# Fitting a nanobody to an acidic helical face of a sulfurtransferase

A surface rich in carboxylates is difficult to cover, because charged groups give up water reluctantly and need suitable partners once buried. The site on this sulfurtransferase posed that problem: it was largely helical, with aspartates and glutamates set among aromatic, amide and basic side chains. All structures and binding outcomes described here were computed rather than measured.

Target sequence: MAIEANGKTFETDEEGYLVNLSEWEPAVAEVMAKEDDLELTDEHWDIINFLREYYEEYQIAPAVRVLTKAVGKKLGKEKGNSKYLYALFPYGPGKQACRFAGLPKPTGCI

Starting nanobody sequence: QVQLQESGGGLVQAGGSLRLSCAASGNISLSFEMGWYRQAPGKEREFVAAITSIGITKYADSVKGRFTISRDNAKNTVYLQMNSLKPEDTAVYYCASDYGRYWGQGTQVTVSS

Residues were numbered sequentially along each chain, without an antibody numbering scheme. The nanobody met the target through its three binding loops, CDR1, CDR2 and CDR3. In each trial, a script made one or more swaps in the best design so far.

## Trial 1: Tyr99His

Tyr99 in CDR3 lay against the target's Trp24, Arg52, Glu53 and Glu56, hydrogen bonding to Glu56 and the Glu53 backbone. Compared with the starting design, Tyr99His was predicted to reduce affinity greatly. No reliable binding arrangement emerged, perhaps because the smaller, more polar ring covered this patch poorly.

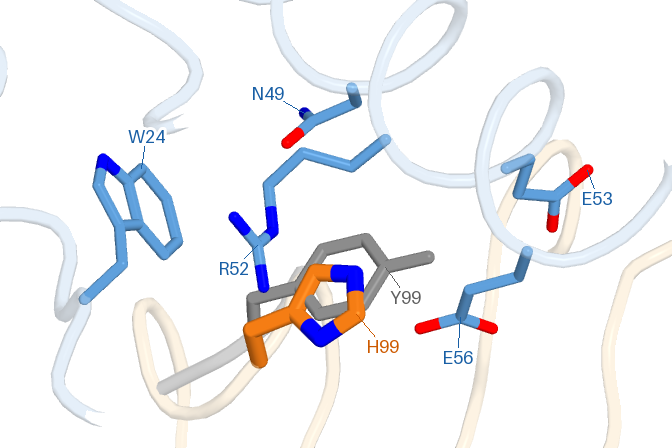
Tyr99His is shown with the old side chain gray, the new one orange, and target residues Trp24, Asn49, Arg52, Glu53 and Glu56 blue. Only one of the repeated predictions is pictured each time, with dashes for its possible hydrogen bonds; only those that persist from model to model count as bonds in the text.

## Trial 2: Ile54Ala

Ile54 in CDR2 rested on the target's Glu57. When introduced into the binder, Ile54Ala impaired predicted binding. Alanine only grazed the target's Glu53, and its methyl group probably offered too little surface at this edge of the site.

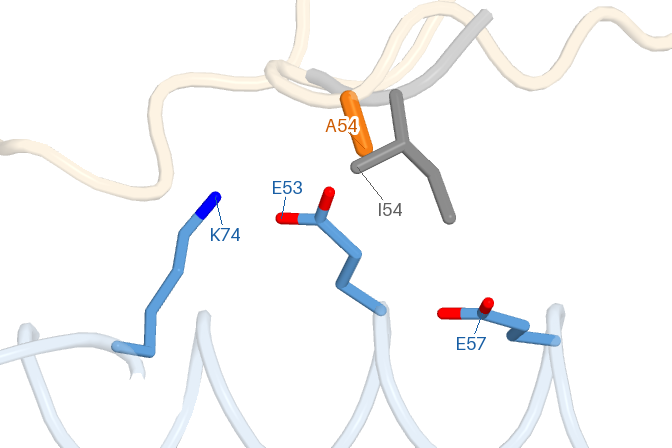
Ile54Ala is shown beside target residues Glu53, Glu57 and Lys74.

## Trial 3: Ile54Val

Ile54Val shortened the same side chain, which lay on the target's Glu57, by one carbon. The calculation suggested that this left affinity higher, and the swap was carried forward. Valine only brushed Glu57, so the contacts did not explain the gain. A compact, branched side chain may have suited the loop better than either isoleucine or alanine.

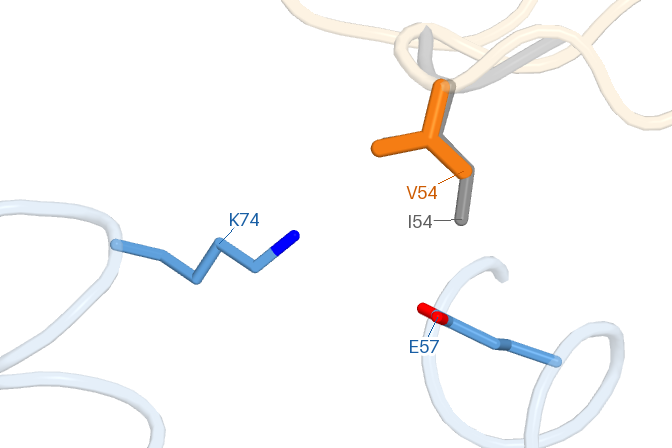
Ile54Val is shown beside target residues Glu57 and Lys74.

## Trial 4: Ile56Pro

Ile56 in CDR2 also leaned on the target's Glu57. The model indicated that Ile56Pro severely hindered recognition. Proline kept no consistent contact with the target, and its ring, which restricts the backbone and removes an amide hydrogen, may have distorted the loop.

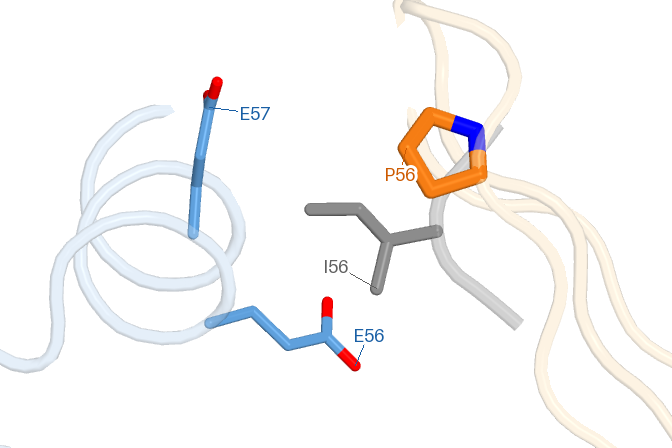
Ile56Pro appears with target residues Glu56 and Glu57.

## Trial 5: Tyr99Asn

Tyr99Asn put a small amide in place of the ring covering the target's Trp24, Arg52, Glu53 and Glu56. Owing to this swap, the modelled complex weakened sharply.

Asparagine still touched Trp24 and Arg52, and it hydrogen bonded to the target's Asn49 and Arg52. However, the binder's Asp98 lost its hold on Asn49, and its Glu33 came near the like-charged Glu56. The new hydrogen bonds apparently could not replace a broad aromatic surface.

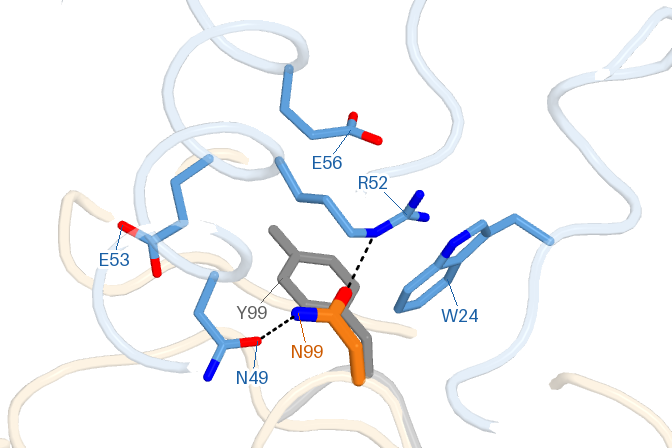
Tyr99Asn appears with target residues Trp24, Asn49, Arg52, Glu53 and Glu56.

## Trial 6: Arg101Glu

Arg101 in CDR3 lay along the target's Pro26 and Trp45 and formed a salt bridge with its Asp42. Relative to the best design so far, Arg101Glu was predicted to lower affinity greatly. The variant could not be placed on the target with confidence. Reversing the charge probably turned attraction to Asp42 into repulsion.

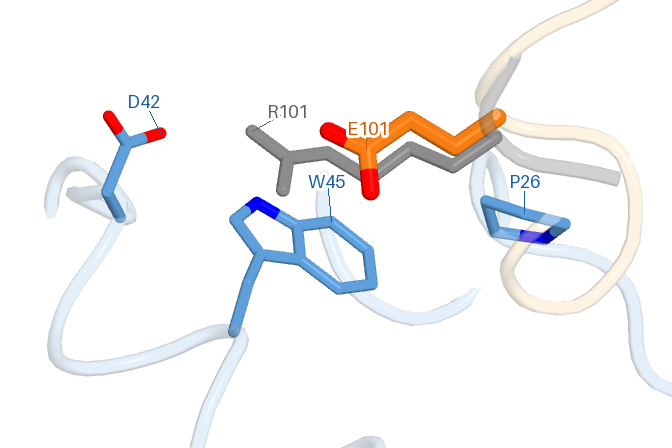
Arg101Glu is overlaid on the earlier design's pose, beside target residues Pro26, Asp42 and Trp45.

## Trial 7: Glu33Tyr

Glu33 in CDR1 used its backbone to hydrogen bond to the target's Glu53. Introducing Glu33Tyr badly impaired computed binding. The backbone bond survived, but the binder's Tyr99 no longer nestled against the target's Glu53 and Glu56. The added ring may have crowded that neighbour.

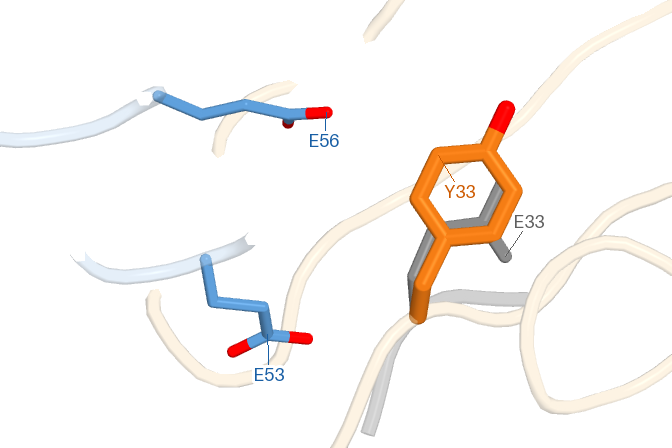
Glu33Tyr is drawn with target residues Glu53 and Glu56.

## Trial 8: Tyr99Trp

Tyr99Trp enlarged the ring that met the target's Trp24, Arg52, Glu53 and Glu56. Predicted affinity came out higher, and this variant became the best design so far.

Tryptophan covered the target's Trp24, Asn49, Arg52 and Glu53 without tyrosine's hydrogen bonds. The binder's Phe32 also gained contact with Glu53, and its Thr52 with Glu56. Taken with the histidine and asparagine results, this suggested that aromatic area mattered more here than hydrogen bonding.

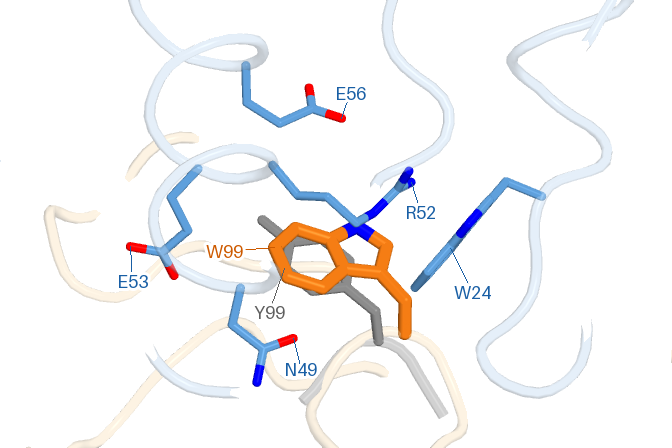
Tyr99Trp is drawn with target residues Trp24, Asn49, Arg52, Glu53 and Glu56.

## Trial 9: Phe32Pro

Phe32 in CDR1 now sat against the target's Asp46, Asn49, Phe50 and Glu53. The model suggested that Phe32Pro strongly hindered recognition. Proline reached only Asn49. The binder also lost the Glu33 backbone bond and Thr52 contact with Glu53, along with the Ser53 hydrogen bond to the target's Lys74. The aromatic ring had probably helped seat both CDR1 and CDR2, although proline may also have bent the backbone.

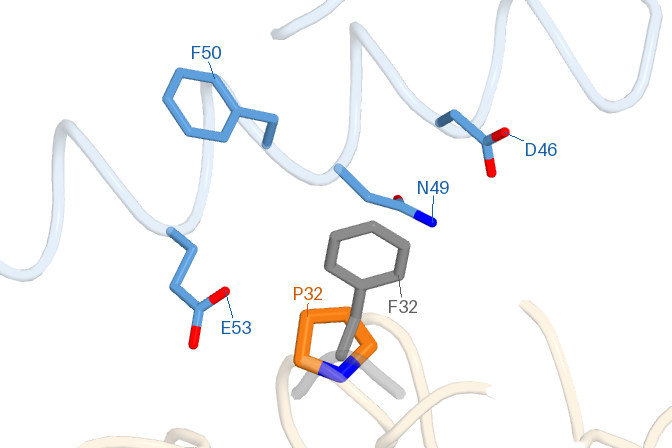
Phe32Pro is shown with target residues Asp46, Asn49, Phe50 and Glu53.

## Trial 10: Lys58Arg

In the best design so far, Lys58 of CDR2 formed a salt bridge with the target's Glu56. As a result of Lys58Arg, the predicted complex weakened. Arginine kept the bridge and the binder's Trp99 gained a hydrogen bond to Glu56, but the binder's Glu33 now lay close to that same carboxylate. Their repulsion may have outweighed the added bond.

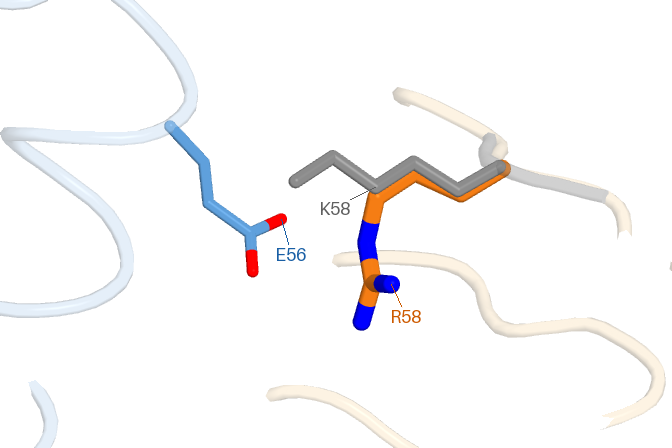
Lys58Arg is shown beside the target's Glu56.

## Trial 11: Ile56Met and Asp98Asn

Ile56 touched the target's Glu57, while Asp98 in CDR3 touched and hydrogen bonded to the target's Asn49. Introduced together, Ile56Met and Asp98Asn greatly impaired modelled binding.

Methionine spanned the target's Glu56 and Glu57, while the binder's Thr52 lost contact with Glu56. Asparagine stayed against Asn49 without the hydrogen bond. Either loss could have contributed, and neither swap was tested alone.

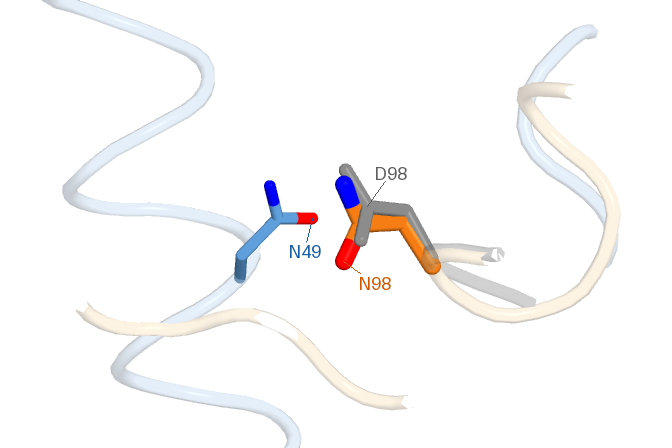
Asp98Asn appears beside the target's Asn49.

## Trial 12: Ile56Leu and Asp98Ser

Ile56Leu and Asp98Ser again changed the binder's partners for the target's Glu57 and Asn49. The pair appeared to leave computed affinity far lower. Leucine still met Glu57, and serine hydrogen bonded to Asn49 but no longer fitted closely against it. The binder's Thr52 again parted from the target's Glu56. Looser packing was a plausible cause, though it could not be assigned to one swap.

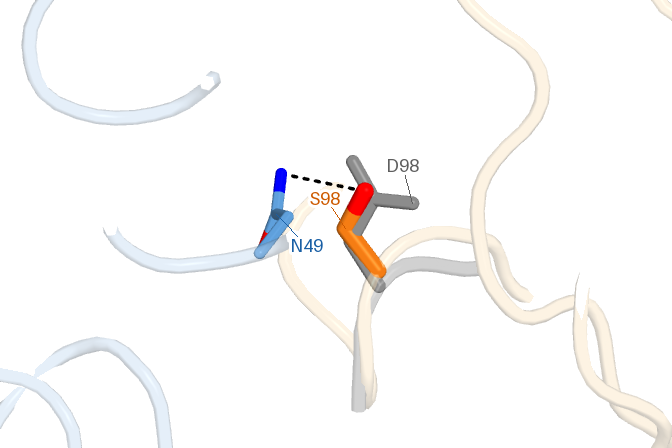
Asp98Ser appears beside the target's Asn49.

## Trial 13: Thr52Asp

Thr52 in CDR2 rested against the target's Glu53 and Glu56. According to the model, Thr52Asp severely hindered recognition. Aspartate remained against Glu53, bringing negative charges together, and their repulsion was the likely cost.

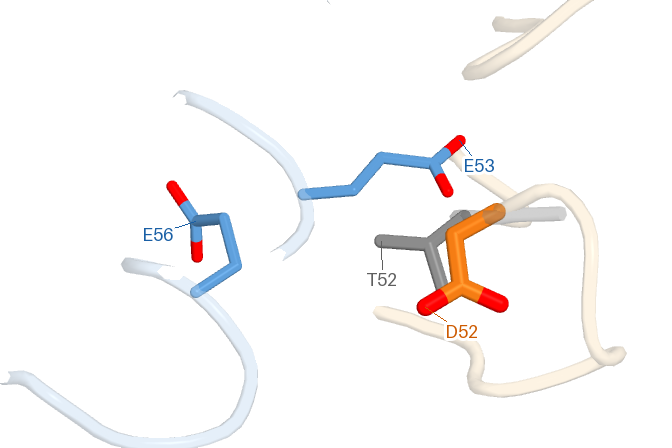
Thr52Asp is drawn with target residues Glu53 and Glu56.

## Trial 14: Ile56Arg and Lys58Asn

Ile56 lay on the target's Glu57, and Lys58 paired with the target's Glu56. Owing to Ile56Arg and Lys58Asn together, the modelled complex weakened.

Arginine touched Glu56 and hydrogen bonded to its backbone, asparagine found no lasting partner, and the binder's Thr52 lost contact with Glu56. Moving the positive charge along the loop apparently did not make up for the lost salt bridge and packing.

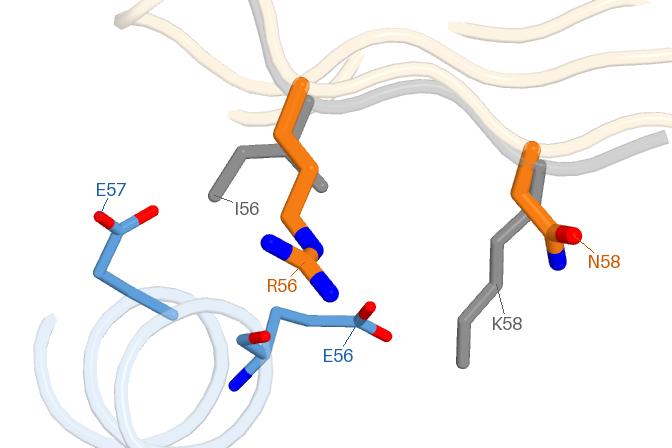
Ile56Arg and Lys58Asn are drawn with target residues Glu56 and Glu57.

## Trial 15: Phe32Trp and Asp98Gln

Phe32 covered the target's Asp46, Asn49, Phe50 and Glu53, and the binder's Asp98 hydrogen bonded to Asn49. Compared with the best design so far, Phe32Trp with Asp98Gln was predicted to enhance affinity, and both swaps were kept.

Tryptophan retained the old contacts, reached the target's Lys74 and Leu75, and hydrogen bonded to Asp46. Glutamine preserved both packing and hydrogen bonding with Asn49 while removing a negative charge near an acidic surface. Either change, or both, could have produced the gain.

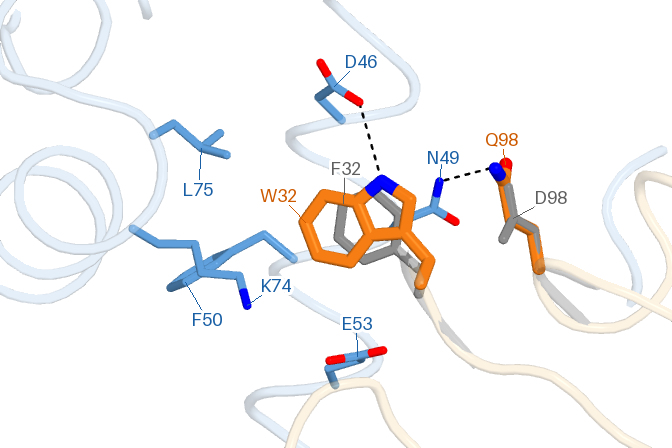
Phe32Trp and Asp98Gln are shown with target residues Asp46, Asn49, Phe50, Glu53, Lys74 and Leu75.

## Trial 16: Trp99Asn

Trp99 lay across the target's Trp24, Asn49, Arg52 and Glu53. In this binder, Trp99Asn drastically impaired predicted binding. No dependable arrangement of the complex was found, suggesting that the large ring was still needed despite the changes at positions 32 and 98.

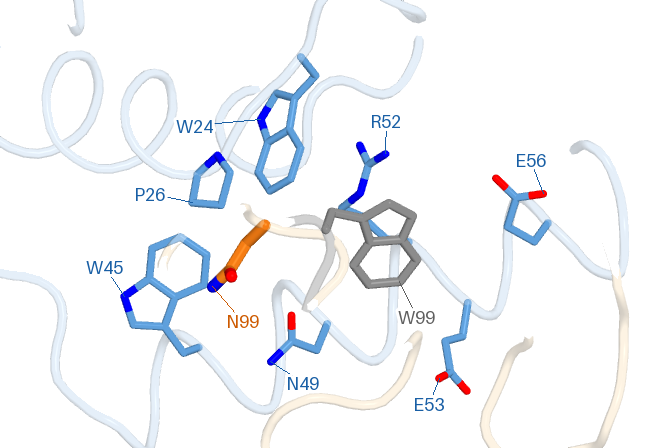
Trp99Asn is overlaid on the earlier design's pose, among target residues including Trp24, Asn49, Arg52 and Glu53.

## Trial 17: Thr52Tyr

Thr52Tyr placed a phenol ring where threonine had met the target's Glu53 and Glu56. The swap seemed, by calculation, to leave affinity lower. Tyrosine touched the same glutamates, but the binder's Leu30 lost contact with the target's Leu75. The extra bulk may have shifted how the nanobody sat.

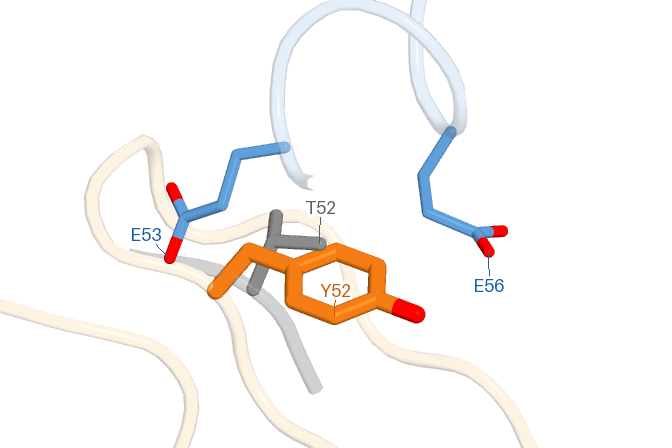
Thr52Tyr is shown with target residues Glu53 and Glu56.

## Trial 18: Ile56Gly and Arg101Gln

Ile56 contacted the target's Glu57, and Arg101 engaged the target's Pro26, Trp45 and Asp42. The model suggested that Ile56Gly with Arg101Gln greatly hindered recognition. It gave no trustworthy placement for the binder. Glycine removed a packing side chain and glutamine removed the charge paired with Asp42, so either could have been responsible.

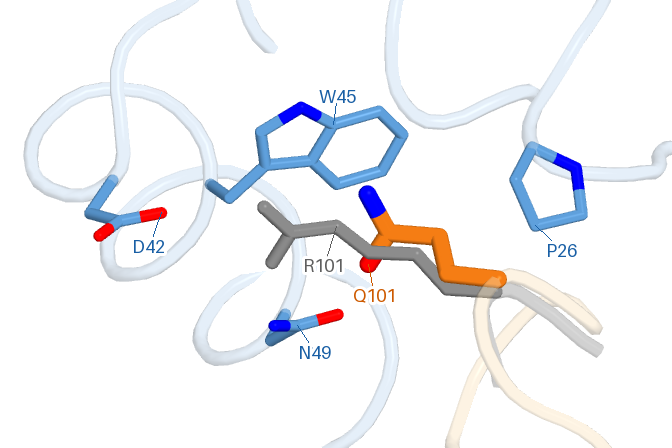
Arg101Gln is overlaid on the earlier design's pose, beside target residues Pro26, Asp42 and Trp45.

## The resulting design

The best design overall came from trial 15 and carried Phe32Trp, Ile54Val, Asp98Gln and Tyr99Trp. It was predicted to bind far better than the starting nanobody, and its interface was modelled with confidence.

Final sequence: QVQLQESGGGLVQAGGSLRLSCAASGNISLSWEMGWYRQAPGKEREFVAAITSVGITKYADSVKGRFTISRDNAKNTVYLQMNSLKPEDTAVYYCASQWGRYWGQGTQVTVSS

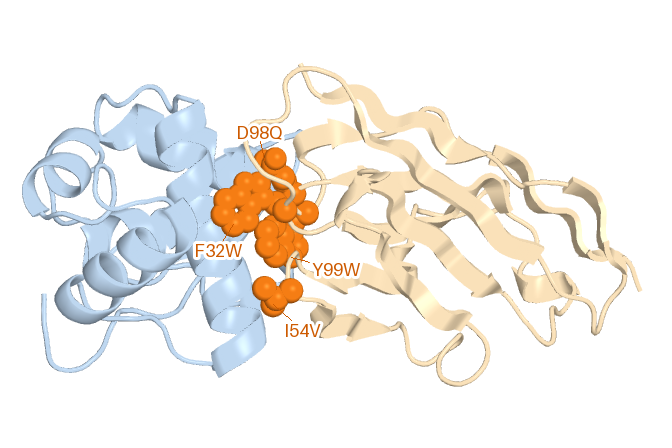
The whole final complex is shown with the target pale blue, the binder pale orange, and side chains that differ from the start as orange spheres.

## What this target wants from a binder

The predictions favored large aromatic side chains at binder positions 99 and 32. Trp99 covered the target's surface around Trp24 and Arg52, while Trp32, tested only alongside Gln98, stretched from the target's Asp46 to Leu75.

Around these rings, the favored design paired Arg101 with the target's Asp42 and Lys58 with its Glu56, and offered a neutral hydrogen bonding side chain, Gln98, to its Asn49. The binder's Ser29, Ser53 and Glu33 backbone supplied further hydrogen bonds, although the serines were never varied. CDR2 fared best with branched side chains of modest size: threonine at 52, valine at 54 and isoleucine at 56.

The predictions disfavored new negative charge at binder positions 52 and 101, proline at 32 and 56, smaller polar residues at 99, alanine at 54, and tyrosine at 33 and 52. Even arginine for lysine at 58 carried a predicted cost. Added hydrogen bonds offered no assurance of a gain when neighbouring contacts loosened or carboxylates drew together.